# Reading a minibinder's interface with an anti-sigma factor antagonist

The starting design is a 69-residue minibinder with three helices. It rests its second and third helices, and one loop, against a largely helical face of its target, an anti-sigma factor antagonist from Cyanophyceae. Every structure and outcome here is a computer prediction, untested by experiment.

Target: MFKVFQPNQFVTEVNAFEIREWVQDSISKGANHLLIDFQDVTFINSSGLGALAIALKMVRDAGCRLAICSLSAQARMTLEIAGMDRAFEIYACSDEFKRNTLEVQAQGV

Starting design: SKDEKEIKKLKKIAEDLIDEIEEKIKSKGQDPKKPMKFLDKSLDEVVEGNDLKEHKEFVEQLEAYLDVV

Co-folded model of the target and the binder:
Amino acid sequence: MFKVFQPNQFVTEVNAFEIREWVQDSISKGANHLLIDFQDVTFINSSGLGALAIALKMVRDAGCRLAICSLSAQARMTLEIAGMDRAFEIYACSDEFKRNTLEVQAQGV
Amino acid sequence: SKDEKEIKKLKKIAEDLIDEIEEKIKSKGQDPKKPMKFLDKSLDEVVEGNDLKEHKEFVEQLEAYLDVV
């Protein structure tokens, strides 16, 4: 099962709990593939990166998959500076993630 | 005060976690310079805020960061 979260404007301390709650709710409903879509996100700070790290850990602990997509140049650079770009599966857009997910399922995984 | 003692303890824990993150990054053959500069700045911001809840949150974030790097 497939779930998408789209933060609005910022990923910071202001919406960190919302991200965590979305992850928990999605896993509890049997989601296996989670996506955070950054298309409306123009800024991410250190607290936002911390929230993403917590989300990634929660998803990995549950045996699920978390990806991100549609990163602005600022958001991409912030992840790269923190060394977190290597931890995430990153797609250009949500359609690319969905296509990859269907392809993986067709190959028997 | 009690909060000040706990904040000092959490700061020490955060510093130790940052050291562990550095060692993990190095053990994977990666350059820790940029991530460590980022985490040091993040710690400085939390310390400046001097708030118990923010320190607790930061430690949780660092534990997650250590796991995912």

Residues belong to the binder unless marked as the target's. F38, A64, Y65 and V68 cover a mostly nonpolar patch that includes target L49, A53, L56, A82 and M84. On one side, E57 and E60 form salt bridges with target R20; on the other, Q30 reaches target R86. Each mutant is made from and compared with the working design, the best so far.

## The loop and the edges of the interface

Q30 lies against target R86 and hydrogen-bonds to it, while Q61 in helix 3 rests on target G50. Is predicted binding better after Q30Y+Q61L? No, it is far worse. No reliable pose emerges. Both mutations remove an amide, so lost polar interactions may matter, but their effects cannot be separated.

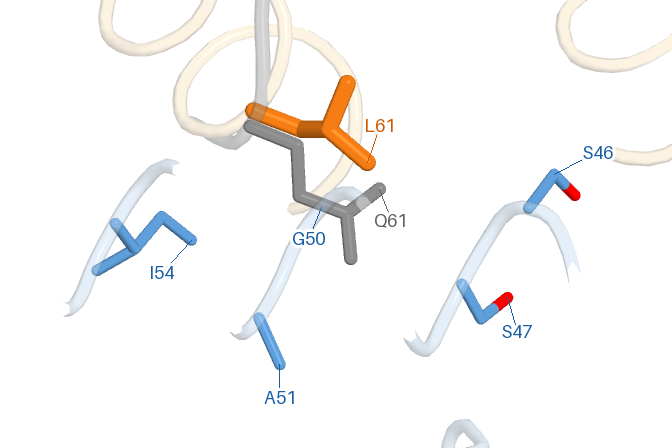
Q61L near target S46, S47, G50, A51 and I54, with the old side chain gray, the new one orange and the target's residues blue. The close-ups each come from a single predicted structure, whose polar contacts are dashed; the text goes by what most predictions agree on, which may be fewer bonds.

S42 in helix 2 grazes target S46. V68 in helix 3 touches target L56 and K57, and its backbone hydrogen-bonds to target R60. Does S42A+V68T lose or gain predicted affinity? It loses a great deal, and the complex cannot be placed with confidence. Threonine may bring an unwelcome hydroxyl to a greasy site, or the serine may matter more than it appears to.

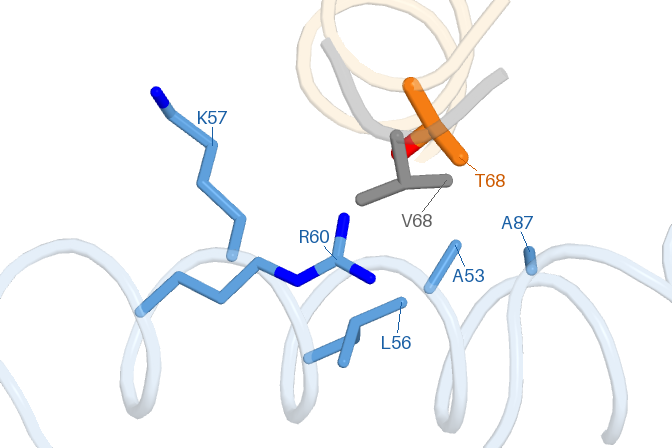
V68T beside target A53, L56, K57, R60 and A87.

P35 sits on target A82, E57 pairs with target R20, and Q61 covers target G50. With P35N+E57R+Q61N, is modelled binding stronger or weaker? Much weaker, with no dependable pose. An arginine facing R20 could turn attraction into repulsion, though the other mutations may contribute.

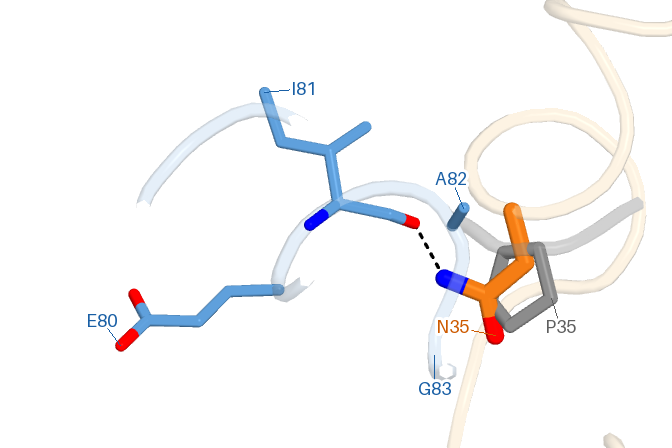
P35N near target E80, I81, A82 and G83.

K2 has no steady target contact, K34 brushes target I81, and V68 meets target L56 and K57. What does K2M+K34R+V68I do to predicted binding? It enhances it, and this mutant becomes the working design. M2 stays clear, R34 settles on target I81, and I68 touches target A53 and A87 as well as L56 and K57. Fuller nonpolar packing plausibly outweighs the lost contacts of Q30 with target R86 and P35 with target A82, but no single mutation can be credited.

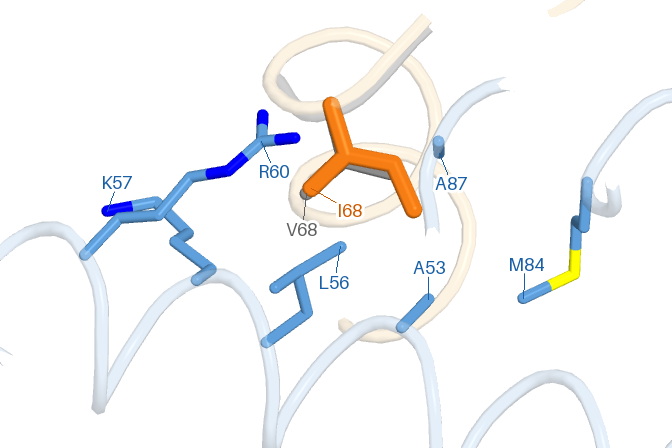
V68I among target A53, L56, K57, R60, M84 and A87.

K9 and I25 in helix 1 and K56 in helix 3 make no lasting target contact. What should K9A+I25F+K56A do to engagement? It is predicted to weaken. F25 reaches target G83 and R34 hydrogen-bonds to the backbone of target E80, but F38 leaves target A82. That loss, or an indirect effect of removing two lysines, could be responsible.

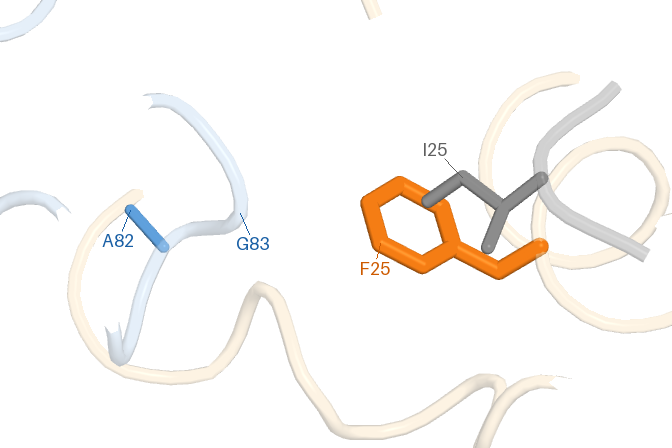
I25F beside target A82 and G83.

## The middle of the interface

F38 in helix 2 spans target S46, L49 and A82. Y65 in helix 3 lies on target M84 and hydrogen-bonds to the backbone of target A82. Is binding expected to be better after F38V+Y65H? No, far worse. H65 keeps the hydrogen bond, but V38 loses steady contact and the pose shifts. Valine is probably too short to replace the ring.

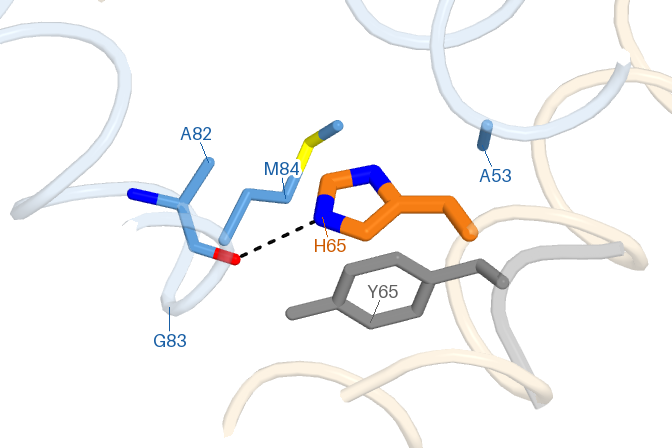
Y65H near target A53, A82, G83 and M84.

F38 has those same three neighbours, while E45 only skims target S46. Does F38Y+E45N lose or gain predicted affinity? It loses heavily. Y38 keeps the packing and adds a hydrogen bond to the backbone of target S46, while N45 makes no steady contact. The contacts do not explain the drop; burying a hydroxyl or losing the negative charge might.

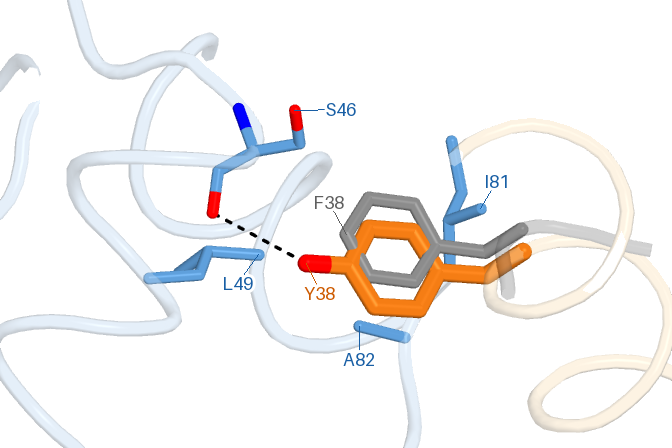
F38Y among target S46, L49, I81 and A82.

E45 skims target S46, Q61 covers target G50, and D67 leans on target K57 near the like-charged target D61. Is E45K+Q61F+D67E modelled as stronger or weaker? Far weaker. K45 loses touch, F61 adds target A53, and E67 stays on K57 without the close like-charge pairing. These contacts offer no clear explanation, though both mutants that remove E45 fare badly.

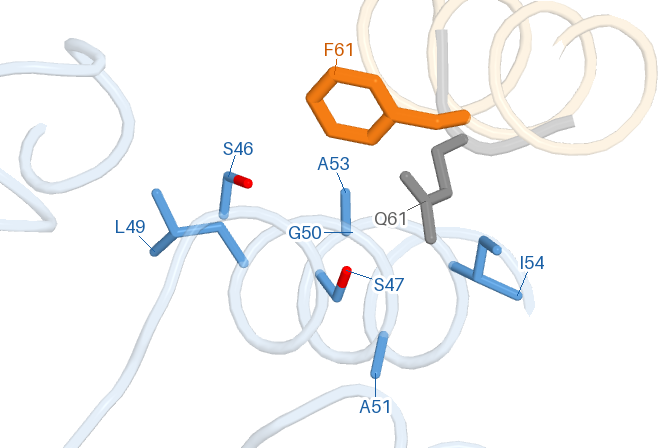
Q61F near target S46, S47, L49, G50, A51, A53 and I54.

F38 covers target S46, L49 and A82; E60 meets target R20 and I54; A64 nestles against target A53, I54 and K57. What is the predicted consequence of F38R+E60S+A64G? Sharply reduced binding, with no trustworthy pose. Plausible causes include a charge in a nonpolar site, a lost salt bridge and a helix loosened by glycine.

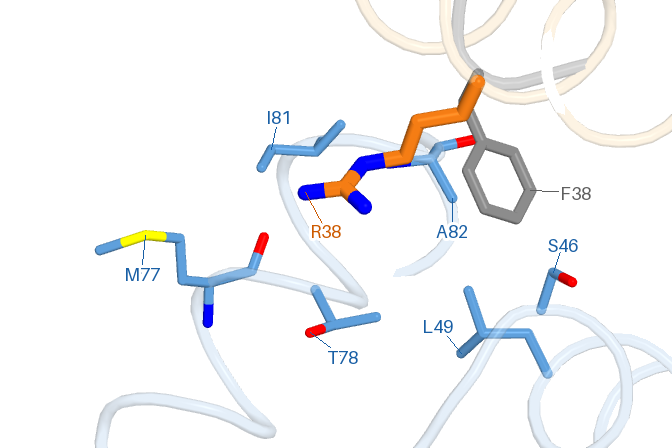
F38R, laid onto the earlier design's pose, near target S46, L49, M77, T78, I81 and A82.

F38 and Y65 both meet target A82, one by packing and one by a hydrogen bond. What should F38Q+Y65W do to engagement? The prediction is much weaker engagement. Q38 only grazes target S46 and I81, while W65 contacts target L49, A82 and M84 without the hydrogen bond. All four replacements of F38 accompany large losses, suggesting that the site prefers a plain nonpolar ring, although none is tested alone.

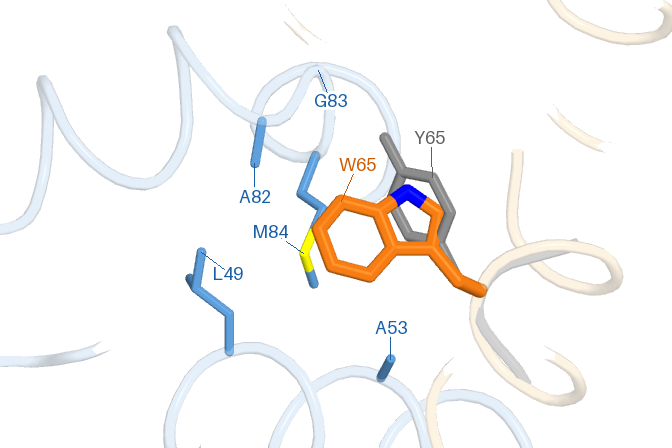
Y65W among target L49, A53, A82, G83 and M84.

## The side facing target A82 to R86

I25 has no steady contact, and Q30 now only brushes target R86. Is predicted binding better after I25F+Q30I? Better, yes, and both mutations enter the working design. F25 lies on target G83, where the absence of a side chain leaves room for a ring, and I30 packs against target R86. Since I25F also appears in a weaker mutant, any benefit it brings seems to depend on the accompanying mutations.

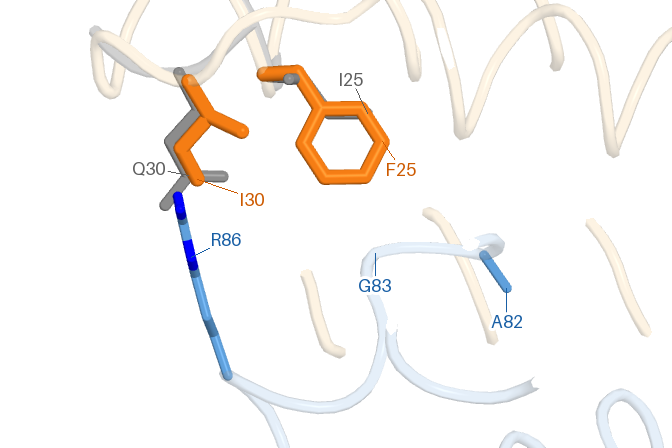
I25F+Q30I beside target A82, G83 and R86.

F25 covers target G83, and P35 is back on target A82 in the working design. Does F25D+P35A lose or gain computed affinity? It loses a lot. Neither new residue holds a contact, I30 leaves target R86, and F38 trades target S46 for G50. R34 and K37 find target G83 and I81, but apparently cannot replace the lost nonpolar packing.

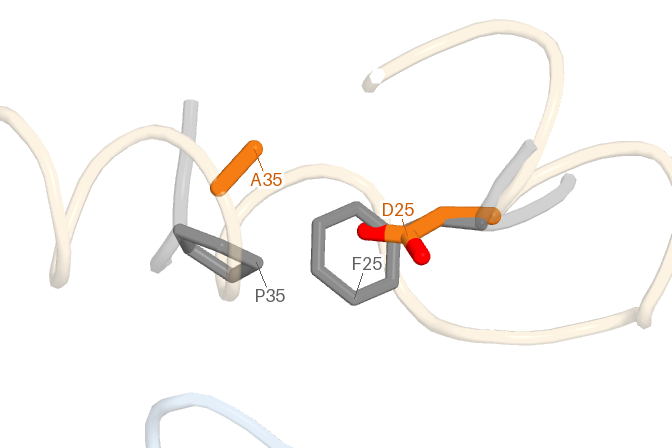
F25D+P35A, with the old binder laid onto the new pose and no target residue close enough to draw.

F25 and I30 rest on target G83 and R86, respectively. Is F25P+I30V predicted to bind more strongly or more weakly? Far more weakly. P25 loses contact, V30 just skims target E80 and I81, and K28 comes near the like-charged target R86. F38 also leaves target A82, and I68 leaves target K57. Proline may distort helix 1, and both smaller side chains probably cover this edge poorly.

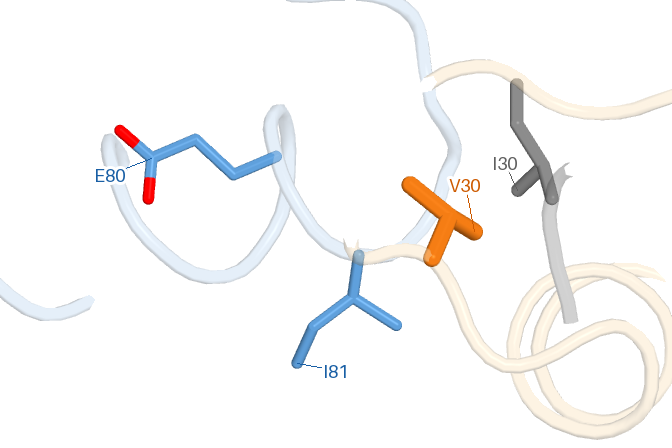
I30V near target E80 and I81, with the old binder laid onto the new pose.

Y65 still touches target M84 but no longer makes its hydrogen bond, and V69 at the binder's tip grazes target G83. How does Y65M+V69I affect modelled binding? It enhances it, giving a new working design. M65 and I69 keep those same contacts, while F38 gains target I81 and I68 gains target F88. Flexible methionine may let its neighbours settle better than a rigid ring does, though V69I could share the credit.

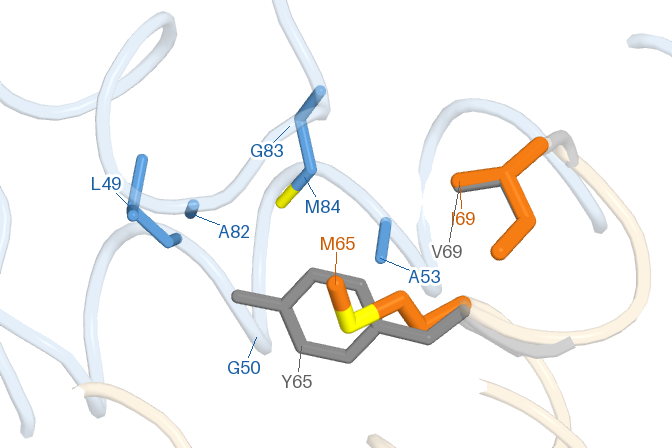
Y65M+V69I near target L49, G50, A53, A82, G83 and M84.

## Helix 2 and the polar side of helix 3

E48 and G49 in helix 2 have no steady target contacts. What should E48A+G49S do to engagement? The prediction is little change, so the working design stays. Neither new residue engages the target, which likely explains the tolerance.

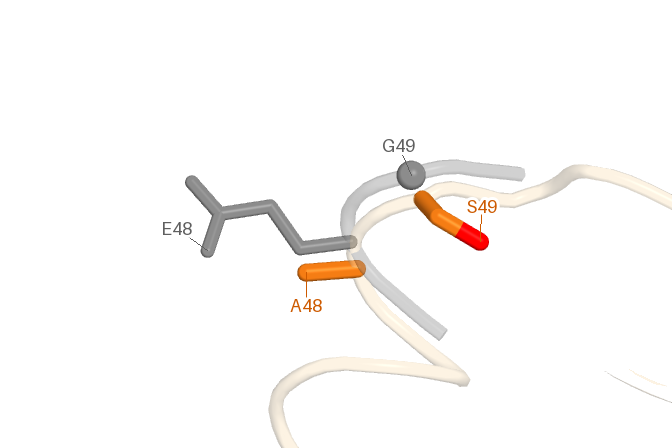
E48A+G49S, with no target residue close enough to draw.

P35 sits on target A82, while E57 no longer holds a steady contact. Is predicted binding better after P35Q+E57W? No, it is far worse, and no convincing pose appears. Proline's compact ring may be needed, or tryptophan may crowd the area near target R20. Every mutant that replaces P35 fares badly, but each carries other mutations.

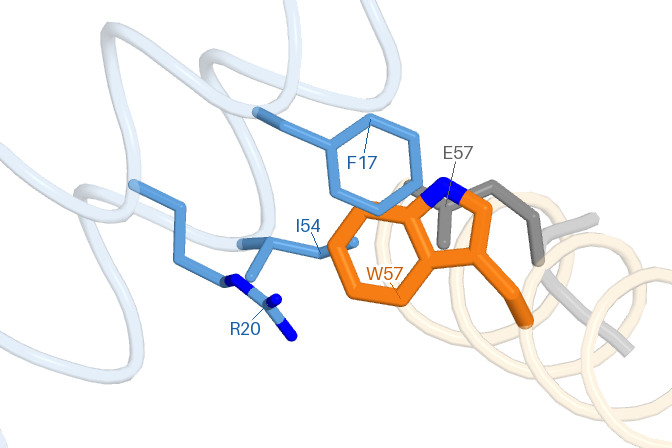
E57W near target F17, R20 and I54.

K11 makes no steady contact, S42 grazes target S46, and Q61 now touches target G50 and I54. Does K11I+S42N+Q61E lose or gain predicted affinity? It loses greatly. With no reliable pose, there are no contacts to explain why, although this is the second large loss involving S42.

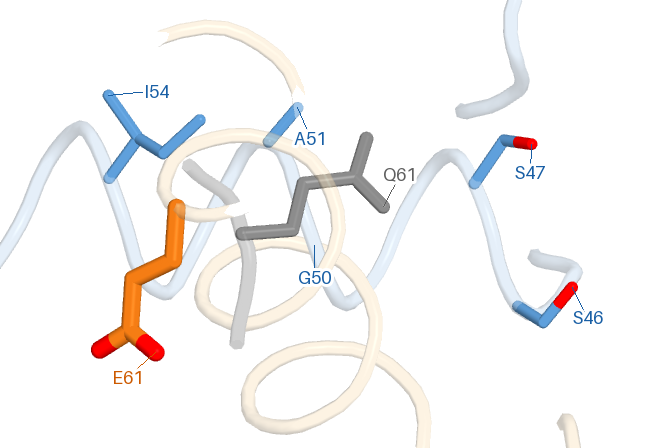
Q61E, laid onto the earlier design's pose, near target S46, S47, G50, A51 and I54.

E60 forms a salt bridge with target R20 and touches target I54, while Q61 spans target G50 and I54. Is E60M+Q61H computed to be stronger or weaker? Much weaker. M60 keeps I54 but cannot make the salt bridge, and H61 retains only G50. The lost charge pair is a likely cause, consistent with the mutant containing E60S.

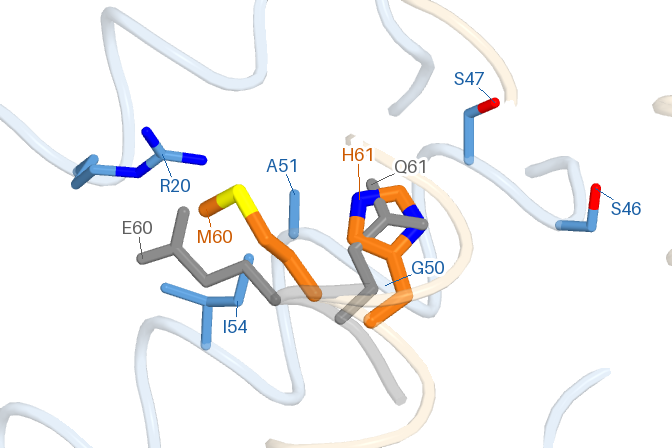
E60M+Q61H near target R20, S46, S47, G50, A51 and I54.

I13 in helix 1 has no steady contact, and Q61 meets target G50 and I54. What does I13E+Q61E do to predicted binding? It leaves it about the same, and the working design is kept. E13 stays clear, E61 touches only G50, and M65 loses target M84. Glutamate, similar in shape to glutamine, seems tolerable here, which points to K11I or S42N in the earlier loss with Q61E.

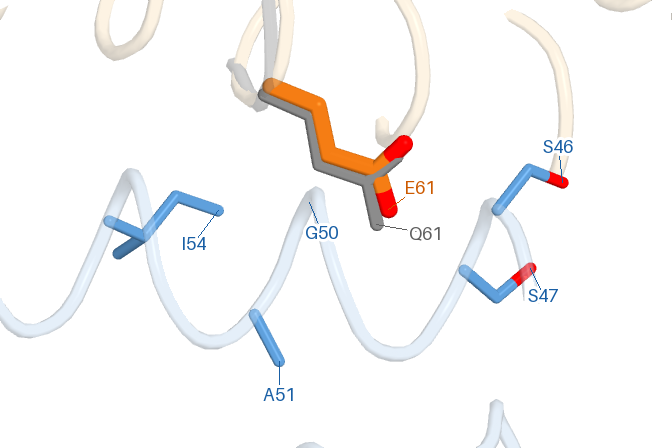
Q61E beside target S46, S47, G50, A51 and I54.

## What this target wants

The best design overall carries K2M+I25F+Q30I+K34R+Y65M+V68I+V69I. It has a confidently modelled interface and is predicted to bind far better than the starting design.

Final design: SMDEKEIKKLKKIAEDLIDEIEEKFKSKGIDPKRPMKFLDKSLDEVVEGNDLKEHKEFVEQLEAMLDII

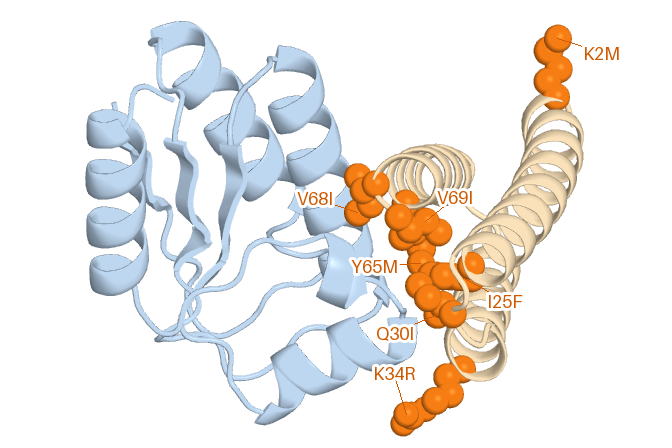
The whole final complex, with the target pale blue, the binder pale orange and side chains that differ from the start as orange spheres.

Because the mutations come in groups, preferences at single positions are inferences. The predictions favor a nonpolar centre: F38 over target S46, L49, I81 and A82, small A64 against target A53, I54 and K57, and flexible M65 on target M84. Beside them, I68 fills the site around target L56, A87 and F88, with its backbone hydrogen-bonded to target R60.

At one edge, they favor nonpolar cover, with F25 on target G83, I30 on target R86 and P35 on target A82. At the other, they favor acidic E60 facing target R20, and glutamine or glutamate at 61 over target G50.

The predictions argue against smaller or more polar residues at 38, threonine at 68, aspartate or proline at 25, histidine or tryptophan at 65, and loss of the charge at 60. They also urge caution at S42, E45 and E57, whose replacement accompanies large losses even when they make little contact. An extra contact or hydrogen bond does not by itself improve predicted binding.